A tryptophan sits in a loop of the target, a bacterial winged helix-turn-helix domain-containing protein, at a site that mixes hydrophobic side chains with charged ones. Its partner here is a 92-residue minibinder. All the structures are modeled, so every effect on binding is a prediction and not a measurement.

Target sequence: LAATRVRRGGQPVHLTATEFKLLARLVRQAGQVVTHRALLTDVWGADHAEHTHYLRLYMSQLRAKLEAEPAEPHWLLTEPGIGYRLRAGEEPG

Starting binder: MSLSARRLIANSLLLVLAILVIIVEENGGSTEEAMKEFEEVATKIEEGDLKSAGKLTEKYYKKYEKYIDPNSKTGKLVIRLYKRAKREIKAA

This is the structural model for those sequences.
């Protein structure tokens, strides 16, 4: 009886420790662009500062969990060639 | 309520809860507990029950309000997002 309520669409959203670190870094500078290098260094360490493919993968995963429409993100924005920005919660948006 | 409004409300609630987890961790609280609370709100959103999601968000915001520093960027953001989310739910 209880098992019938959530089978197909009911998987819990879970943020990993790395995903929280990434979000926390963006939150601390909300409204400002955080560069690829800064994000990589602060989340994964200096040895990984040039691994932008990890960053892109994790940002995609974070958007999938926090954006109602991940392909058209509202909060977690890309600044092409520079880095990422968390919208400050105000217009202009 | 329109599909766009539901998406904006859902986004706002999820982000508020995610930031609350960050704040709890930074203040030495139980990250595991806060993460389960985030997941509970997310489940209500997936079920389409935004009223319950909003009520839970208010409950958990009040629970962790003691950790929110209104002078920090993080604190200012979560306060602003929470107020916005409440307005959006009421307007819907």
């Amino acid at each position: 009886l209880a098992a019938t309520r959530v089978r197909r669409g009911g998987q819990p959203v879970h943020l990993t420790a790395t995903e929280f670190k990434l979000l926390a870094r963006l939150v601390r500078q909300a409204g400002q662009v955080v560069t690829h290098r800064a994000l990589l260094t602060d989340v994964w360490g200096a040895d990984h500062a040039e691994h932008t493919h990890y960053l892109r993968l994790y940002m995609s995963q974070l958007r999938a969990k926090l954006e109602a429409e991940p392909a058209e993100p509202h909060w977690l924005l890309t600044e092409p060639g520079i880095g990422y920005r968390l919208r400050a919660g105000e217009e202009p948006g | 309520m329109s599909l766009s409004a539901r998406r904006l409300i859902a986004n706002s609630l999820l982000l508020v809860l995610a930031i609350l987890v960050i704040i709890v961790e930074e203040n030495g609280g139980s990250t595991e507990e806060a993460m389960k609370e985030f997941e509970e709100v997310a489940t209500k959103i997936e079920e389409g029950d935004l009223k319950s999601a909003g009520k839970l968000t208010e409950k958990y915001y009040k629970k962790y309000e003691k950790y929110i520093d209104p002078n920090s960027k993080t604190g200012k953001l979560v306060i602003r997002l929470y107020k916005r989310a409440k307005r959006e739910i009421k307007a819907a």

That tryptophan is W75, and at the start it meets binder N11, L15 and L81. The binder's helix 1 runs across the site, from target A68 and E69 to F20 and V27. Helix 2 lies along target V13, H14 and L15, and helix 4 reaches target V27 and A88. Swap positions always refer to the binder.

The first mutant combines E to L at position 39, A to T at position 42 and L to V at position 77, and is predicted to be highly detrimental to binding. Leucine cannot form the hydrogen bond that binder E39 makes to target H14, while the new threonine and valine only graze target V13 and A88, respectively. Any of these losses could contribute. The starting binder remains the working design.

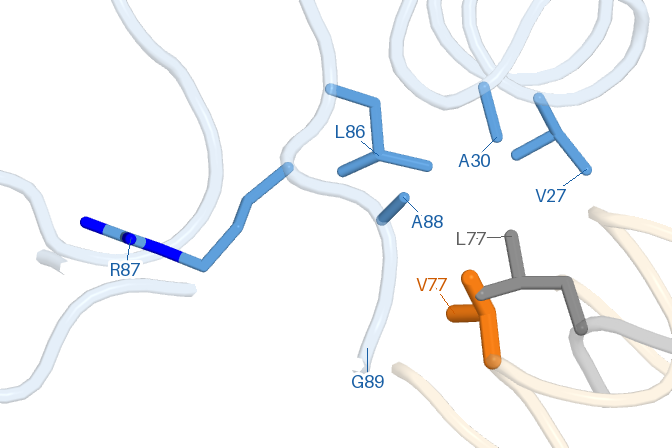
L to V at position 77 near target V27, A30 and A88, with the old side chain in gray, the new one in orange and target residues in blue. In every panel, a dashed line is a polar contact in that particular model; the text follows the consensus of the predictions, so the two can differ.

The binder bearing N to T at position 11 and E to D at position 26 is expected to stick better than the working design. Threonine gives up asparagine's contacts with target E67 and W75, but hydrogen bonds to the backbone of L66 as well as A68. Aspartate turns a faint contact with target R28 into a salt bridge. Either polar gain may be responsible, and both swaps are carried forward.

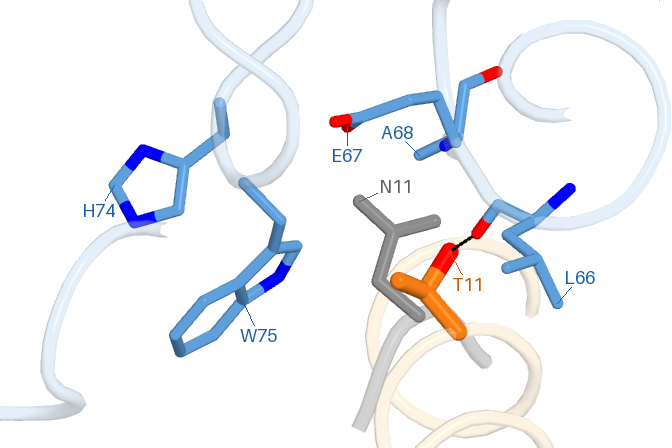
N to T at position 11, with target L66, E67, A68 and W75.

Should M to I at position 35, F to Y at position 38 and R to Q at position 84 be adopted, the target is predicted to be held about equally tightly. Isoleucine still rests on target F20, and tyrosine adds a hydrogen bond to the backbone of target V13, but glutamine loses arginine's contact with target W75. Gain and loss may cancel, and the swaps are not kept.

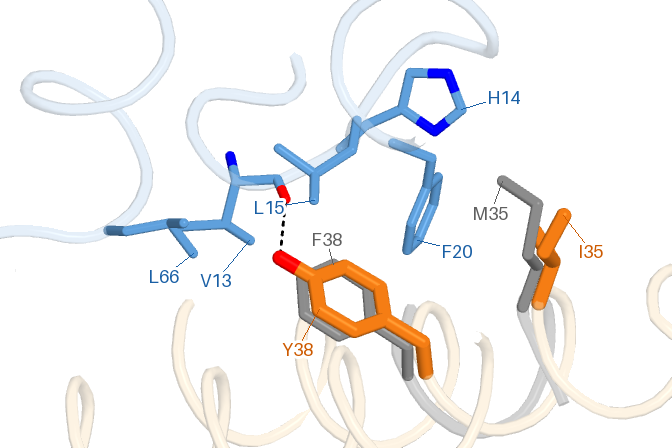
F to Y at position 38 and M to I at position 35, beside target V13, L15 and F20.

The mutant with T to I at position 11 and R to K at position 87 is predicted to be less able to bind. Isoleucine lies against target L66 and E67, but has no hydroxyl to bond with the loop's backbone. That seems the likelier cause, since neither residue at position 87 has a lasting contact with the target.

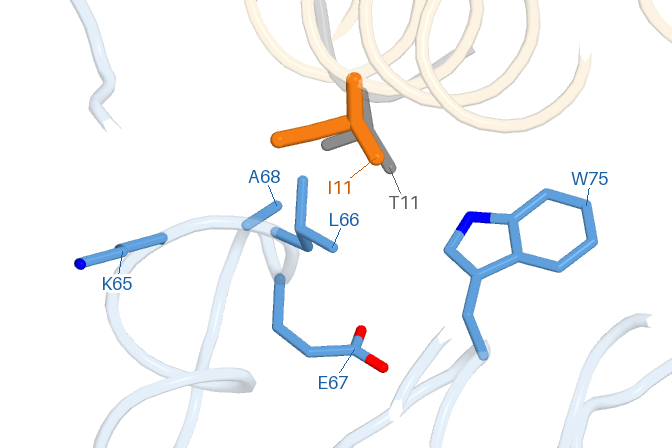
T to I at position 11, with target K65, L66, E67 and A68.

Applied to the working design, I to M at position 22 and R to N at position 87 are predicted to harm binding greatly. Methionine meets target L23, A24 and V27 just as isoleucine does, position 87 stays out of the interface, and binder R80 even gains a salt bridge to target E90. The contacts do not explain the drop.

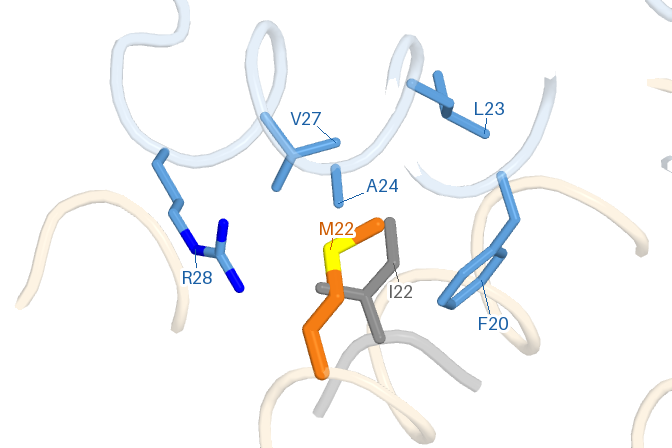
I to M at position 22, among target F20, L23, A24 and V27.

With T to I at position 11 and R to F at position 84, the binder is computed to stick far worse than the working design. Isoleucine again trades hydrogen bonds to the target backbone for packing, and phenylalanine fails to take over arginine's contact with target W75. That extra loss may be why this mutant fares worse than the earlier one with isoleucine here.

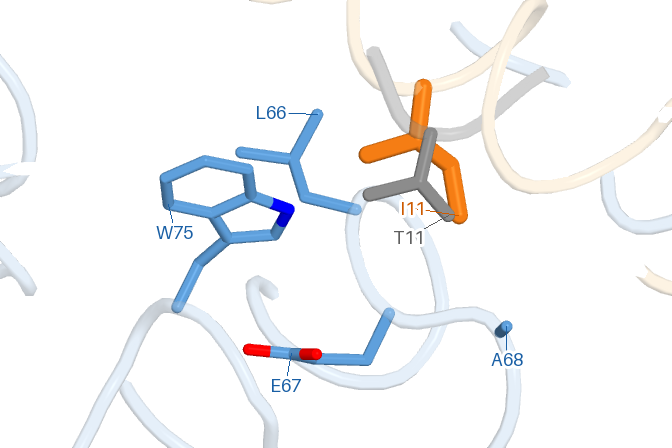
T to I at position 11, beside target L66, E67, A68 and W75.

If T to N at position 11, E to S at position 47 and L to I at position 81 are adopted, a weaker hold is expected. The restored asparagine touches target E67 and A68 without threonine's hydrogen bonds, and serine drops a marginal contact with target R5. Binder I81 still reaches target W75, but binder R84 no longer does. The result fits a preference for threonine without isolating it.

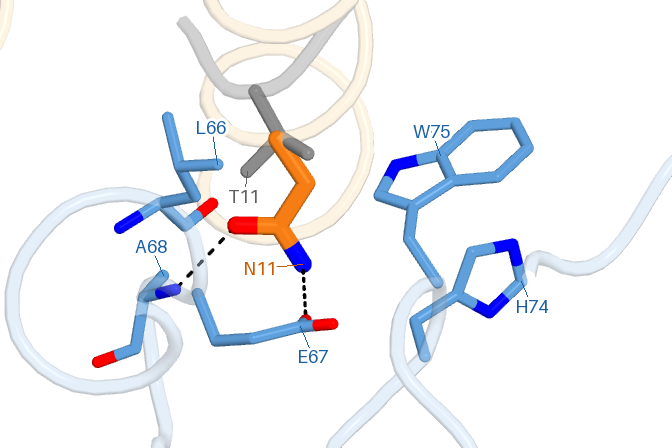
T to N at position 11, with target E67, A68, H74 and W75.

Combining T to M at position 11, L to M at position 15 and T to V at position 43 leaves the modeled binder less able to bind. Both methionines find packing, the first along target L66 to A68 and the second on target L66 and W75, while position 43 shifts from target R5 to P12. The added nonpolar contact apparently does not repay the hydrogen bonds lost at position 11.

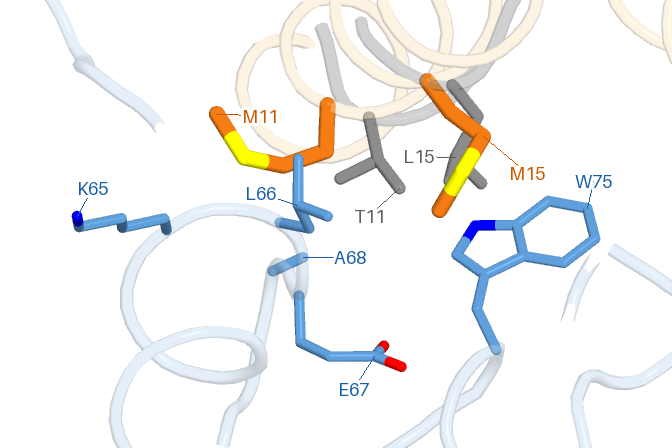
T to M at position 11 and L to M at position 15, near target L66, A68 and W75.

Together, T to R at position 11 and L to V at position 15 are predicted to be detrimental to binding. Arginine bonds to the backbone of target K65 in place of L66 and A68, which may be a poor exchange. The smaller valine keeps contact with target W75, but binder R84 loses it, so either swap could be at fault.

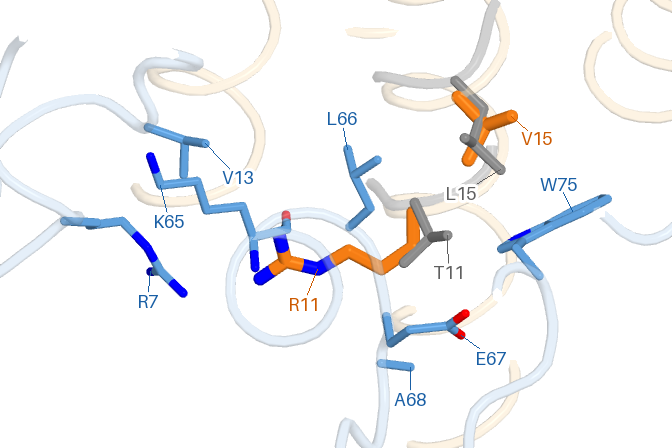
T to R at position 11 and L to V at position 15, with target K65, L66, A68 and W75.

The binder bearing R to W at position 7 and L to Y at position 15 is expected to stick far worse than the working design. Tryptophan keeps the contact with target A68, and tyrosine extends from target W75 to L66 and L86. However, binder T11 now bonds to W75 instead of the loop's backbone, and binder R84 comes off that ring. A bulky aromatic at position 15 may be displacing its neighbors.

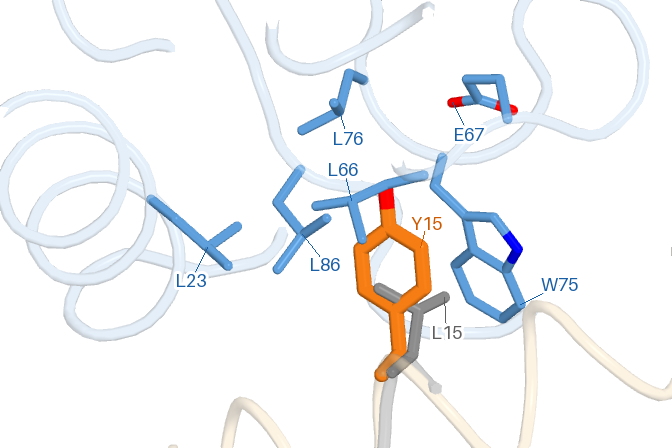
L to Y at position 15, among target L23, L66, W75 and L86.

Should I to K at position 22, A to E at position 42 and E to D at position 46 be adopted, the predicted hold is far weaker. This mutant cannot be placed reliably on the target, so its contacts are unknown. In the working design, binder I22 sits on target L23, A24 and V27, and binder A42 on target V13. Bringing charges onto these nonpolar surfaces is probably costly.

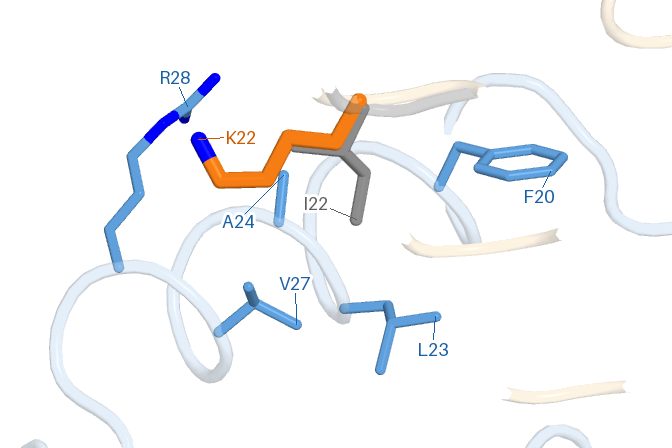
I to K at position 22, overlaid on the working design's pose, with target L23, A24 and V27.

Pairing L to V at position 15 with R to A at position 80 is expected to leave the binder less able to bind. Valine still touches target W75, and alanine loses arginine's light contact with target A88. Nearby, binder T11 loses its hydrogen bonds to the target backbone, and binder R84 slips off W75. Since R84 does so in both mutants with valine at position 15, leucine may help hold this part of the interface in place.

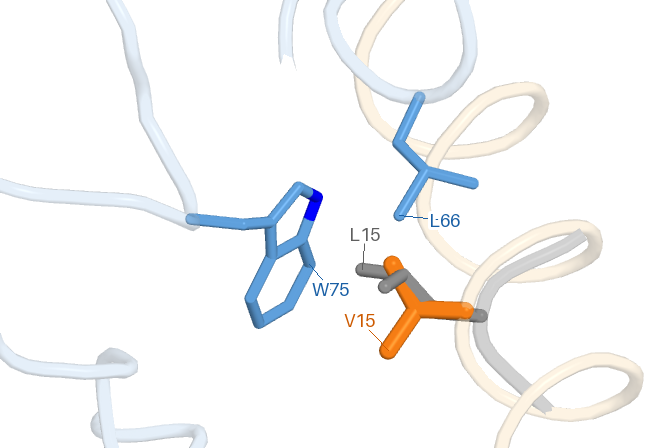
L to V at position 15, beside target L66 and W75.

On their own, I to K at position 22 and E to D at position 46 are predicted to be highly detrimental to binding. As in the earlier mutant with this pair, no trustworthy binding arrangement emerges, so the swap at position 42 is not needed for the collapse. Lysine on the hydrophobic patch is the main suspect, as the other swap preserves charge and binder E46 only skims target R8, Q11 and P12.

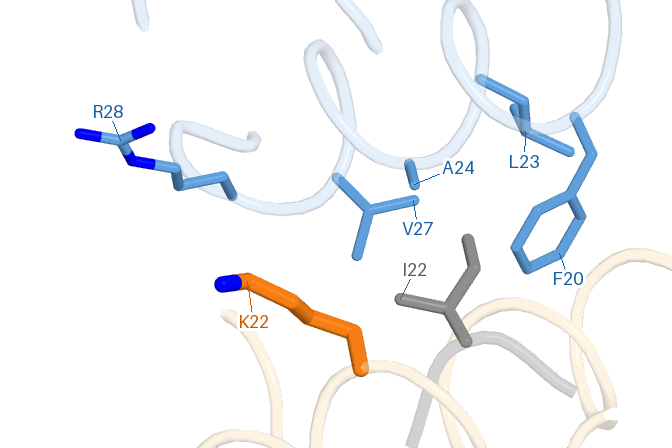
I to K at position 22, with target F20, L23, A24, V27 and R28.

The binder bearing E to A at position 39 and K to E at position 73 is computed to stick worse than the working design. Alanine gives up the hydrogen bond to target H14. At position 73, lysine brushes target R28, A30 and Q32, whereas glutamate brushes only A30. Binder R7 gains a hydrogen bond to the backbone of target A68, and binder I22 reaches target R28, but these gains seem not to compensate.

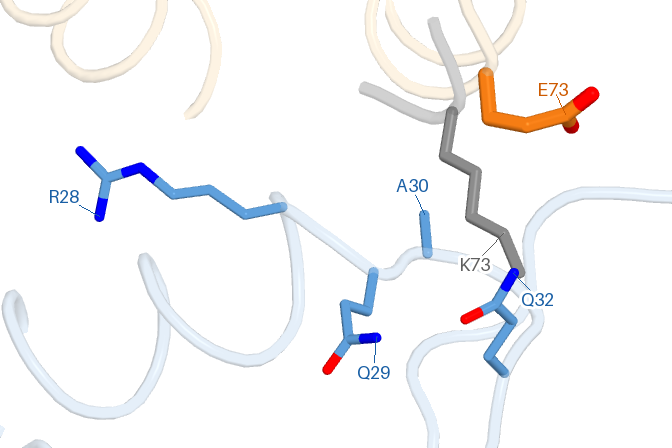
K to E at position 73, near target R28, Q29, A30 and Q32.

Should L to R at position 8 and V to L at position 21 be adopted, the target is predicted to be held more weakly. Position 8 only grazes target A68 either way, and the new leucine rests on target F20 as valine does. With the partners unchanged, the contacts offer no clear reason.

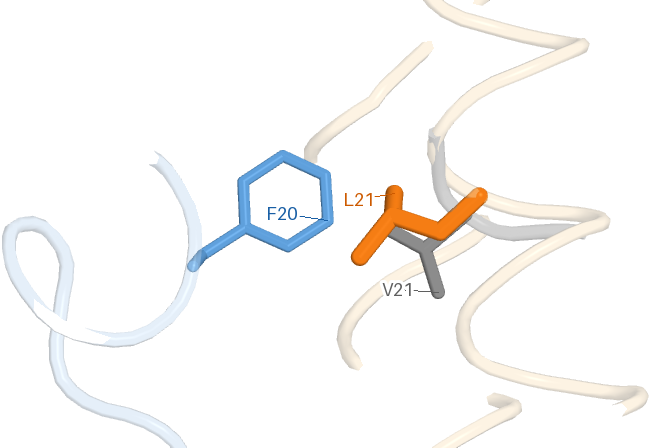
V to L at position 21, beside target F20.

The mutant with R to E at position 7 and I to T at position 19 is predicted to be better able to bind. Glutamate stays against target A68 and adds a salt bridge and a backbone hydrogen bond to target R8, which now also bonds to binder T11. Threonine at position 19 loosens the contact with target V27, while binder I22 and K73 settle against target R28 and Q29, respectively. Pairing an acid with R8 is a plausible source of the gain, although neither swap is tested alone. Both join the working design.

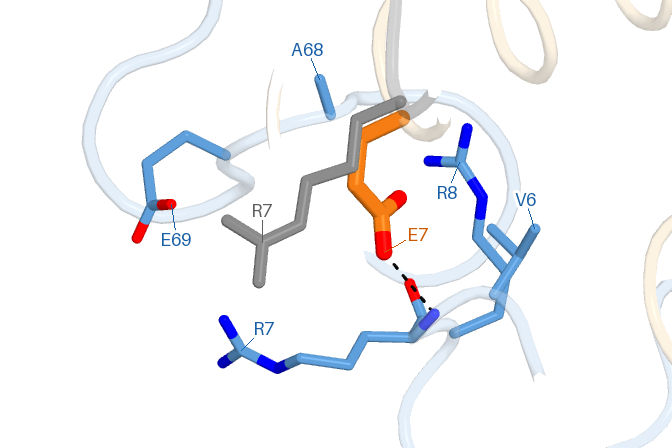
R to E at position 7, with target V6, R8, A68 and E69.

Applied to this binder, S to L at position 4, E to Y at position 46 and K to E at position 51 are predicted to be beneficial for binding. In the working design, binder E46 touches target P12 and bonds to the backbone of V13. Tyrosine instead lies along target R5, G10, Q11 and P12, with hydrogen bonds to R5 and the backbone of G10. Binder A10 also comes into contact with target V6. Leucine merely skims target E69 and position 51 stays out of the interface, so tyrosine is the likeliest contributor, though it is not isolated. All three swaps are kept.

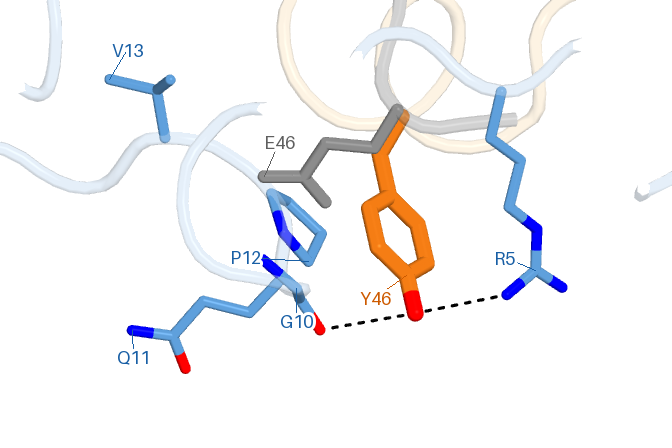
E to Y at position 46, with target R5, G10, Q11, P12 and V13.

The resulting binder is the best overall, carrying L4, E7, T11, T19, D26, Y46 and E51. It is predicted to bind far better than the starting binder, and its interface is modeled with confidence.

Final binder: MSLLARELIATSLLLVLATLVIIVEDNGGSTEEAMKEFEEVATKIYEGDLESAGKLTEKYYKKYEKYIDPNSKTGKLVIRLYKRAKREIKAA

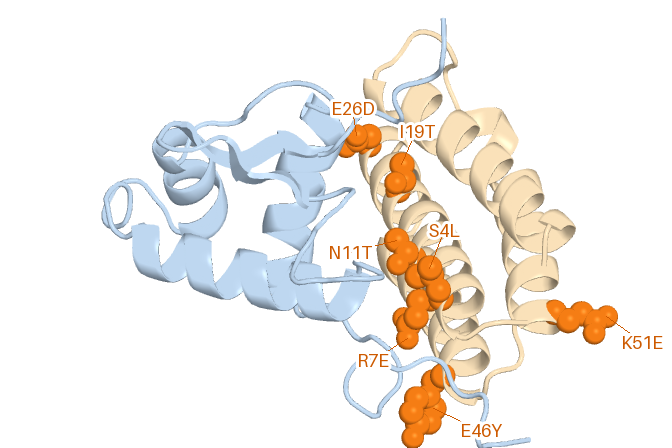
The whole final complex, with the target in pale blue, the binder in pale orange and the side chains that differ from the start as orange spheres.

For this target, the predictions favor a hydrophobic center ringed by well-placed polar groups. In the center, binder L15, L81 and R84 cover target W75, binder I22 sits on target F20, A24 and V27, and binder L14, F38 and A42 meet target V13. Around it, the favored design has a small hydroxyl side chain at position 11 for the backbone of target L66 and A68, acids at positions 7 and 26 for target R8 and R28, and a tyrosine at position 46 for the loop from target R5 to P12.

Because the swaps come in groups, the warnings are inferences too. The predictions disfavor larger side chains in place of binder T11, lysine or methionine in place of I22, valine, methionine or tyrosine in place of L15, and nonpolar replacements for E39. They also argue against adding packing at the cost of hydrogen bonds to the target's backbone at L66 and A68.